User: The starting design is a 93-residue minibinder against a Cthe-2314-like HEPN domain-containing protein from Paenibacillus.

Target: MIMYVSCVTCEEEYSFDLTDDLYYEFTCSKGHENVFFIKRHKFELLFKMGLFALCDGYYREAASNFAAAIERFHEFCINVFSCYNGQDSLQIADKIFRVNDSKFESELDESWRELARQSERQYGAYIMLYLITFKRHPQLMKRKSIEFRNNIVHKGAFPDKGRTTEYAKGTYDYIHSKFLELKKEIPEITEHVYSREIRKFRDDKLEIYNGKTLVTYLPNTPFGVERSLEALINIDFEEAKMQAMSERHL

Starting binder: MKKIKFKLDDDVTVYFYNRKDKFIIQIDFNDLEENGNFKDVVVFHESFDDDFLDMVAFEFFEMYQEYSKDDPDYTIDALDDFLDEAVKKLKEM

Modelled complex:
């Protein structure tokens, strides 16, 4: 997937391939040094790429991206629930995450290595952490959706537009409803975990990036943490699809 | 290009502005520690809908909070005043 950004100072356009890199650097033709950070999680980017594929008629590719978005969303939720239940205290006014917690983060990293190897382990962990956090059983993915995905990913099935669109809407409704629950019920830790990497990056800025411009790029997504709860409620699947079709890139 | 400027102190200046289909929050830090110059910039698609102020406030609060940890309550109050004025000026332009 190609990303397009511009030098903030001179507006010269730059393109790069989206990778797993945390940030990207370029120097424009006038010598302005820029460091770009993409402030979006994989579940948001993968869902948007699934919409691009759906609208272009690549239904297998769309379904694969939607399935991956669900898996990365469970991964995001595991991080949120783990940090929520591992915190000593939260101060709303100060947003003091005394993540006291260099030890807990180290313990979390060790456990995470085992979970990250298999999506079924992640799904089990998500279910139990959801239950512990909210004291209720989560609404699960429908069995028919799981079977649809398994046929495409494991058996090479060729889905039609209708079935792929149903899967896309089911994927959106699943992620969107759960993201709304996070924003509504545990907003402070959700926002903290969502912005953790850019916050760490900013903490180092004066020592590493003197004379440079740090640019945080926010590709439009229907799941942005910066959106209010009211705004997120009003973005249904058709609106999310229409927004994805109106943009040239992530 | 219309640009709204706020000087927060001798070393910190904030800009809010449009650039084509983008809205930009820019904080310029000048001579912070060891005479360094640095820019912290957030770029997002401009929407100017009812929730745009909330999005801008969220991102600006995250940007500035790291630099003003000594008095976060004052920062929040100052942010609300800046954003209300900035949005009004941008809508008039």
């Amino acid at each position: 997937m190609i990303m397009y950004v511009s030098c903030v100072t001179c507006e010269e356009e730059y393109s790069f391939d989206l990778t797993d890199d945390l940030y990207y650097e370029f120097t424009c033709s006038k010598g302005h040094e820029n460091v770009f950070f993409i402030k979006r999680h994989k579940f948001e980017l993968l869902f948007k790429m699934g919409l691009f594929a759906l609208c272009d008629g690549y239904y297998r590719e769309a379904a694969s991206n939607f399935a991956a978005a669900i898996e990365r969303f469970h991964e995001f939720c595991i991080n949120v629930f783990s940090c929520y239940n591992g915190q000593d205290s939260l101060q709303i006014a100060d947003k003091i995450f005394r993540v006291n917690d260099s030890k807990f983060e180290s313990e979390l990293d060790e456990s995470w290595r085992e979970l990250a190897r298999q999506s079924e382990r992640q799904y089990g962990a998500y279910i139990m952490l959801y239950l512990i956090t909210f004291k209720r059983h989560p609404q699960l993915m429908k069995r028919k959706s799981i079977e649809f995905r398994n046929n495409i990913v494991h058996k090479g099935a060729f889905p039609d537009k209708g079935r792929t669109t149903e899967y896309a809407k089911g994927t959106y409704d699943y992620i969107h409803s759960k993201f709304l629950e996070l924003k509504k019920e545990i907003p402070e830790i959700t926002e903290h975990v969502y912005s953790r990497e850019i916050r760490k990056f900013r903490d180092d800025k004066l020592e590493i990036y003197n004379g440079k411009t740090l640019v945080t790029y926010l590709p439009n997504t229907p799941f942005g943490v910066e959106r209010s709860l009211e705004a997120l409620i009003n973005i249904d699947f058709e609106e999310a699809k229409m927004q994805a079709m109106s943009e040239r890139h992530l | 290009m219309k640009k709204i400027k706020f000087k927060l102190d001798d070393d910190v200046t904030v800009y809010f502005y449009n650039r084509k289909d983008k809205f930009i929050i820019q904080i310029d830090f000048n001579d912070l520690e060891e005479n360094g110059n640095f820019k912290d910039v957030v770029v997002f698609h401009e929407s100017f809908d009812d929730d745009f102020l909330d999005m801008v406030a969220f991102e600006f609060f995250e940007m500035y909070q790291e630099y003003s940890k000594d008095d976060p309550d004052y920062t929040i109050d100052a942010l609300d005043d800046f954003l209300d004025e900035a949005v009004k000026k941008l809508k008039e332009m």

How does it sit on the target?

Model: The binder's fourth strand pairs with the target strand around T213 to L218, through backbone hydrogen bonds from binder K39, V41 and V43. The binder's first helix rests M55, F58 and E59 against the target loop around E226. Salt bridges join binder R19 to target E11, binder D40 to target R202, and binder E59 and E62 to target K39. All structures and binding effects here are computed and would need experimental confirmation.

User: What does F38R do? Binder F38 lies against target Y209 and L214.

Model: It is predicted to be harmful, so the starting design remains the baseline. R38 only grazes target L206, Y209 and K212. This largely nonpolar patch probably suits an aromatic ring better than a flexible, charged side chain.

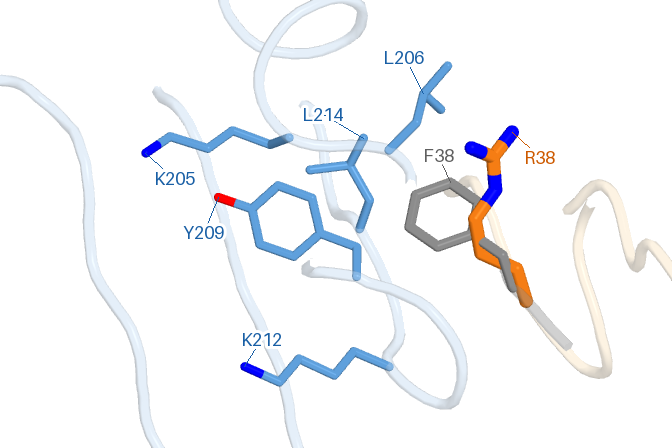
F38R near target Y209 and L214, with the old side chain gray, the new one orange and target residues blue. Here and below, any dashes link polar atoms that lie close in one sampled model; some don't hold up in repeat predictions, and the text doesn't count them.

User: And E59I+M63Q+P72Y? Binder E59 meets target K39, L218 and E226, M63 touches target R202, and P72 has no stable contact.

Model: Predicted binding is greatly reduced. I59 still touches target L218 and E226 but loses the salt bridge, while Q63 hydrogen-bonds to target R202 and T216. Losing the charge pair with target K39 is a plausible cause, though the mutations are not separated.

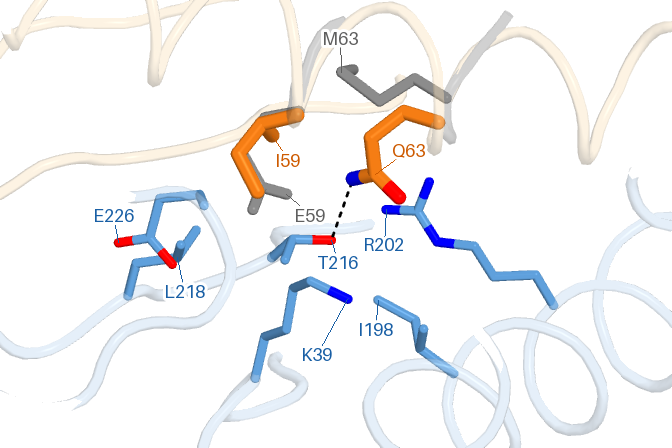
E59I and M63Q with target K39, R202, T216, L218 and E226.

User: What about V42N, where the binder's strand rests on target T216?

Model: That gives a large predicted loss. The binder can no longer be placed reliably, so there are no new contacts to read. Valine favors strand geometry far more than asparagine does, so the mutation may unsettle the pairing strand.

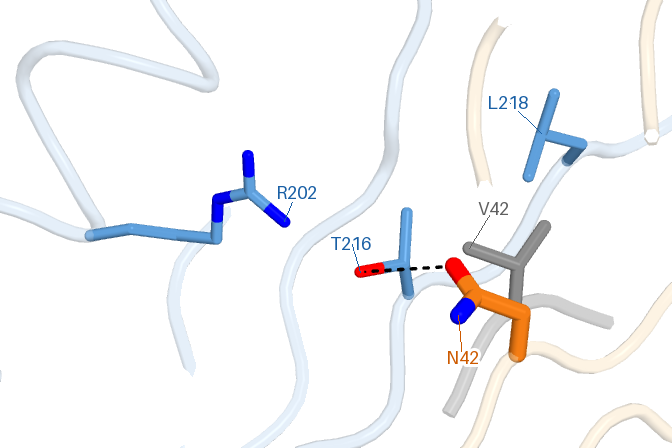
V42N beside target R202, T216 and L218.

User: Binder D40 forms a salt bridge with target R202. How does D40L fare?

Model: It is predicted to be strongly deleterious. The bridge disappears, L40 merely brushes target L214 and T216, and neighboring binder F38 and V41 lose some packing. Leucine apparently offers little to replace the charge pair.

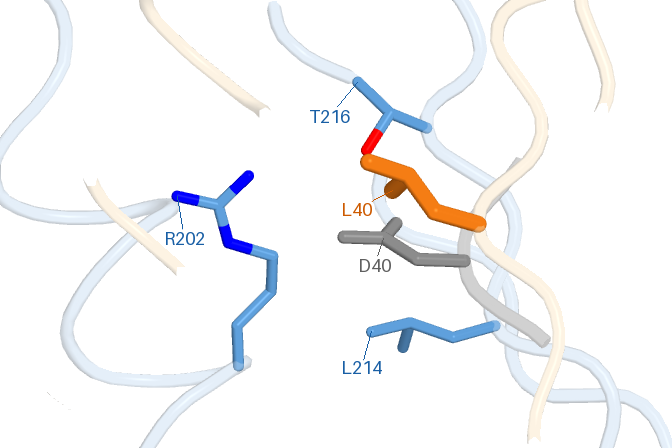
D40L with target R202, L214 and T216.

User: What happens with V43S+D54H+F58R? Binder V43 pairs with the target strand and touches its Y217, D54 skims target E226 and S228, and F58 lies against target E191, V225 and E226.

Model: This design is expected to reduce affinity sharply, and no dependable binding arrangement emerges. Removing nonpolar packing from both strand and helix could explain that, but no single mutation can be blamed.

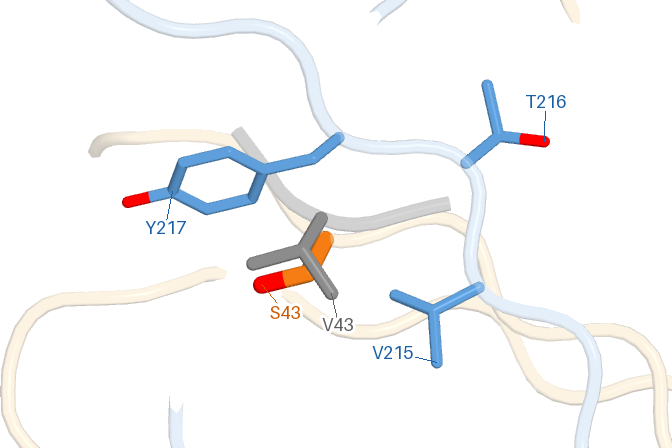
V43S next to target V215, T216 and Y217.

User: And H45E? This binder loop histidine lightly contacts target Y217, L218, N220 and E247.

Model: It is predicted to be beneficial and becomes the baseline. E45 hydrogen-bonds to target Y217, sits against P219 and E247, and uses its backbone to bond with L218 and N220. Binder E46 also gains a salt bridge to target R227. Extending the strand pairing may outweigh the repulsion from target E247.

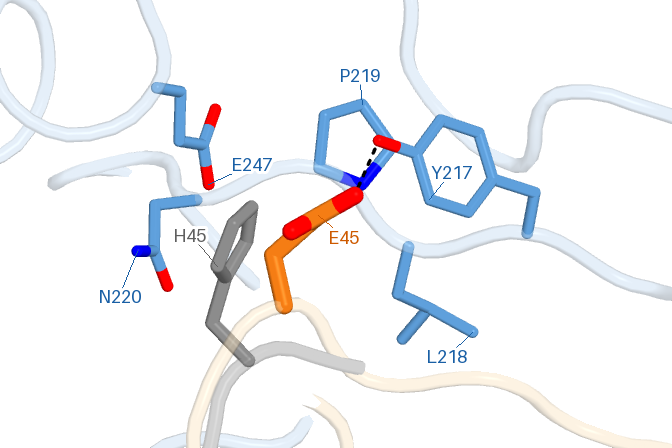
H45E among target Y217, L218, P219, N220 and E247.

User: What does adding S47K+F52L+M55A do? Of these binder residues only M55 has stable contacts, with target E226 and R227.

Model: Predicted binding is improved, and all three join H45E in the baseline. A55 still touches target E226, L52 grazes target R227, and K47 has no lasting contact. Binder V42 now meets target L218. Smaller helix side chains might let the binder settle differently, but the contacts do not clearly explain the gain.

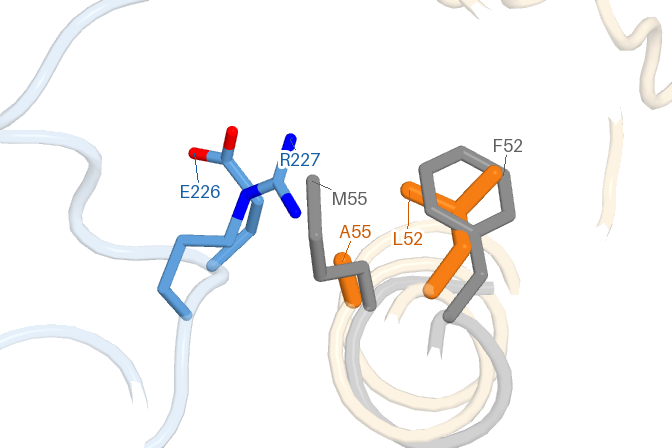
M55A and F52L near target E226 and R227.

User: How about G36L+V43I+E66D? Binder G36 skims target N210, V43 lies against target Y217, and E66 touches target R202 near D203.

Model: The combination is predicted to be neutral and is not kept. L36 rests on target N210, I43 adds target V215, and D66 forms a salt bridge with target R202 and touches L206, still near the like-charged D203. The added contacts bring no evident advantage.

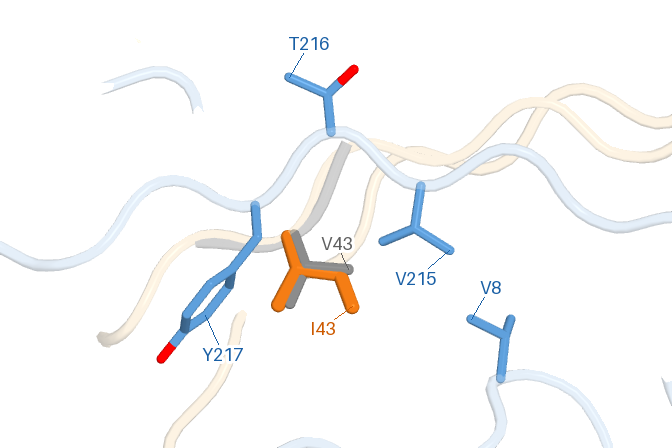
V43I with target V8, V215, T216 and Y217.

User: And V43I alone, at that contact with target Y217?

Model: Predicted binding is essentially unchanged, so the baseline keeps valine. I43 reaches target V215 and preserves the backbone bonds to T216 and L218. Both side chains are branched and strand-favoring, which probably makes them interchangeable here.

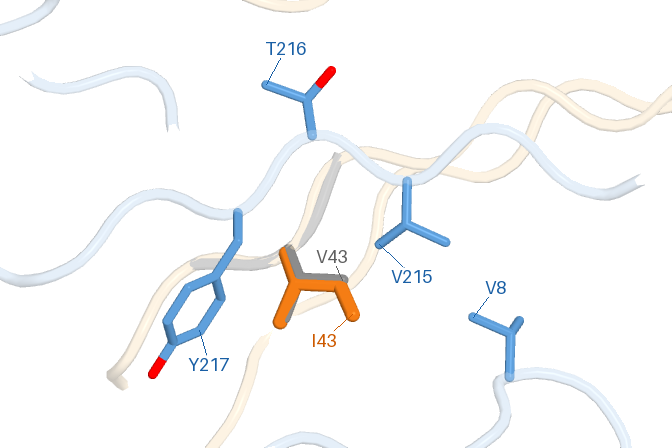
V43I alongside target V215 and Y217.

User: What about N37E+K39L+F58N? Binder N37 bonds through its backbone to target N210 and G211, binder K39 pairs with target K212 and L214, and F58 covers target E191, V225 and E226.

Model: This is a predicted loss. E37 loses the bond to target N210, L39 loses the one to target K212, and N58 retains only a faint touch on target E226. Either the missing aromatic packing or a frayed strand end could be responsible.

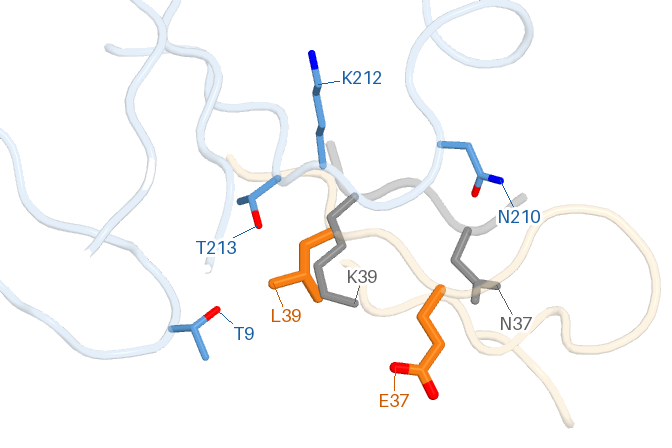
Binder K39L and N37E with target T9, N210, K212 and T213.

User: What does N37K do to those links with target N210 and G211?

Model: It is predicted to be harmless, though not carried forward. K37 keeps the bond to target G211 and drops the one to N210. That bond therefore seems dispensable, and its absence is unlikely to explain the previous design's loss by itself.

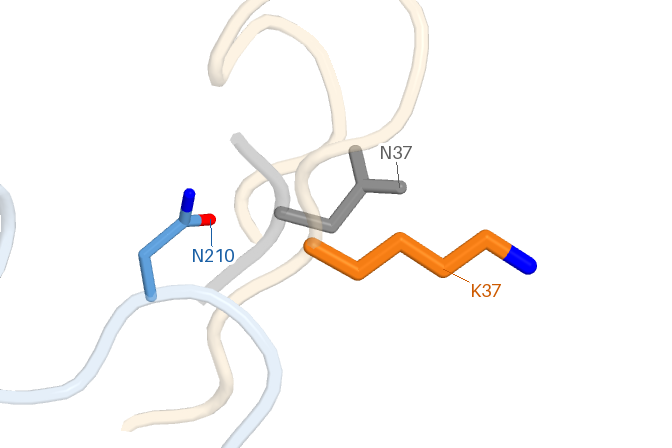
N37K beside target N210.

User: And I27V+D40E+Y67F? Binder D40 pairs with target R202, while I27 and Y67 make no stable contact.

Model: The predicted effect is neutral, leaving the baseline as it is. E40 preserves the salt bridge, and V27 and F67 stay off the interface. Set against D40L, this suggests that charge matters more than length at position 40.

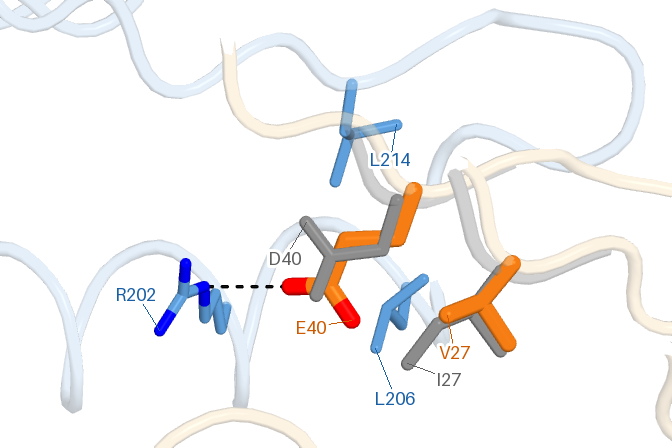
D40E and I27V, shown with target R202, L206 and L214.

User: How does I25L+F38R+Y67I fare? In the baseline, binder F38 lies against target K205, Y209 and L214, and the other two have no regular target partner.

Model: It is expected to reduce affinity. R38 shifts to target L206, binder D40 loses its salt bridge, and backbone bonds to target N210 and K212 disappear. F38R is the likeliest cause, since it is also predicted to be harmful alone.

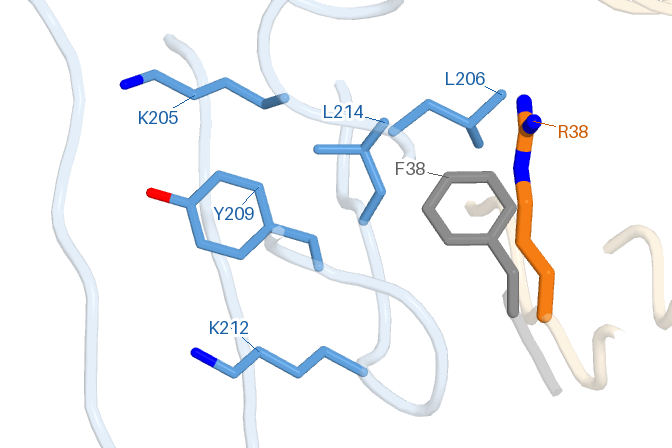
F38R among target K205, L206, Y209, K212 and L214.

User: What about E34F+L52F+E59D? Binder E34 has no stable contact, L52 grazes target R227, and E59 rests against target L218 and E226 while bridging to target K39.

Model: Predicted binding is reduced. D59 keeps the salt bridge but loses the packing, and neither phenylalanine engages the target. Aspartate may be too short here, although reversing F52L could also contribute.

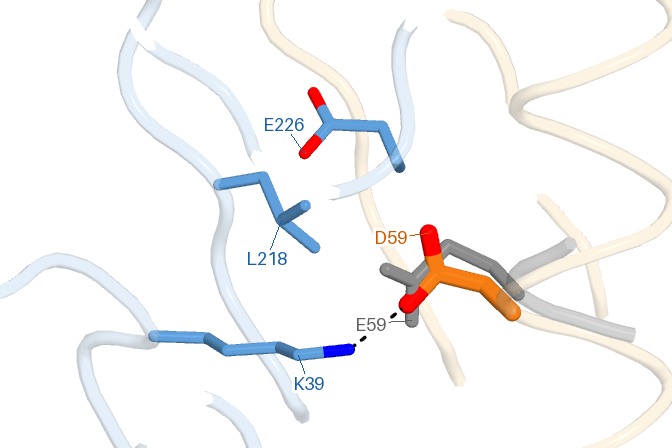
E59D with target K39, L218 and E226.

User: And G36L+V43I+L53A? Binder G36 skims target N210, V43 touches target Y217, and L53 has no lasting contact.

Model: Predicted binding is about unchanged, and the baseline stands. L36 meets target L206 and N210, I43 again adds target V215, and A53 stays out of contact. Extra nonpolar bulk at positions 36 and 43 seems tolerated without adding much.

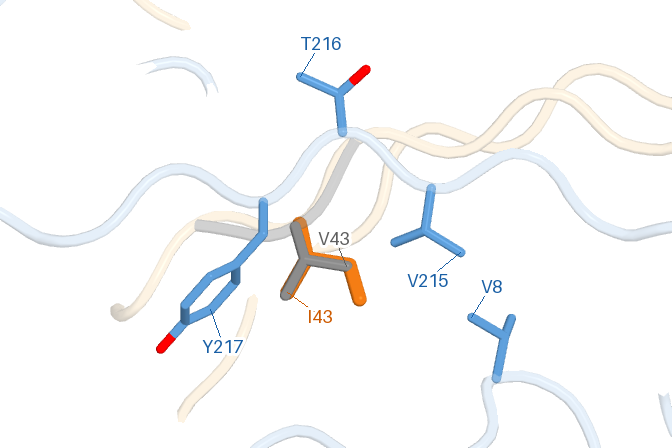
V43I near target V8, V215 and Y217.

User: Which design comes out best overall, and what does this target want from a binder?

Model: The best predicted binder is the starting design with H45E+S47K+F52L+M55A.

Final binder: MKKIKFKLDDDVTVYFYNRKDKFIIQIDFNDLEENGNFKDVVVFEEKFDDDLLDAVAFEFFEMYQEYSKDDPDYTIDALDDFLDEAVKKLKEM

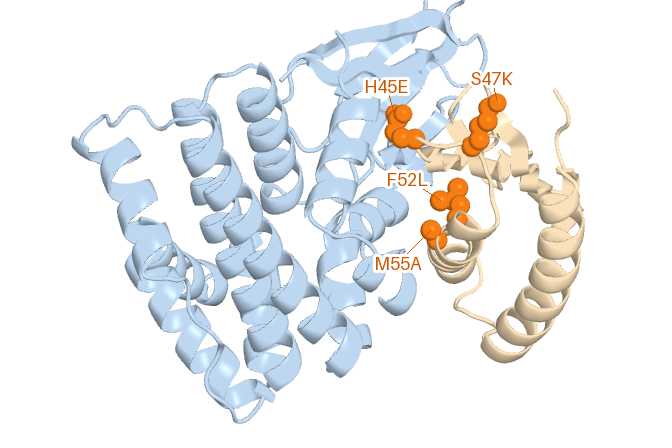
The whole final complex, with the target pale blue, the binder pale orange and side chains that differ from the start as orange spheres.

Its interface is confidently modelled. The predictions favor a binder strand that pairs with target K212 to L218 through binder positions 39, 41 and 43. They favor an aromatic ring at 38 against target Y209 and L214, an acid of either length at 40 for target R202, valine at 42, and valine or isoleucine at 43. Binder R19 and V41 also contact the target, but no design varies them.

Glutamate at binder position 45 is the only individually isolated predicted gain. In the final model it touches target Y217 and E247 without its earlier hydrogen bonds, so the mechanism is uncertain, although the bridge from binder E46 to target R227 persists.

On the binder helix, the evidence comes from combined mutations. It favors F58 against target E191, V225 and E226, and glutamate at 59, which provides both packing and a charge partner for target K39. Binder K47, L52 and A55 are supported only as a group.

The predictions argue against arginine at 38, replacing the acid at 40 with leucine, and small polar residues in the middle of the pairing strand. They give little reason to add bulk merely to make more contacts.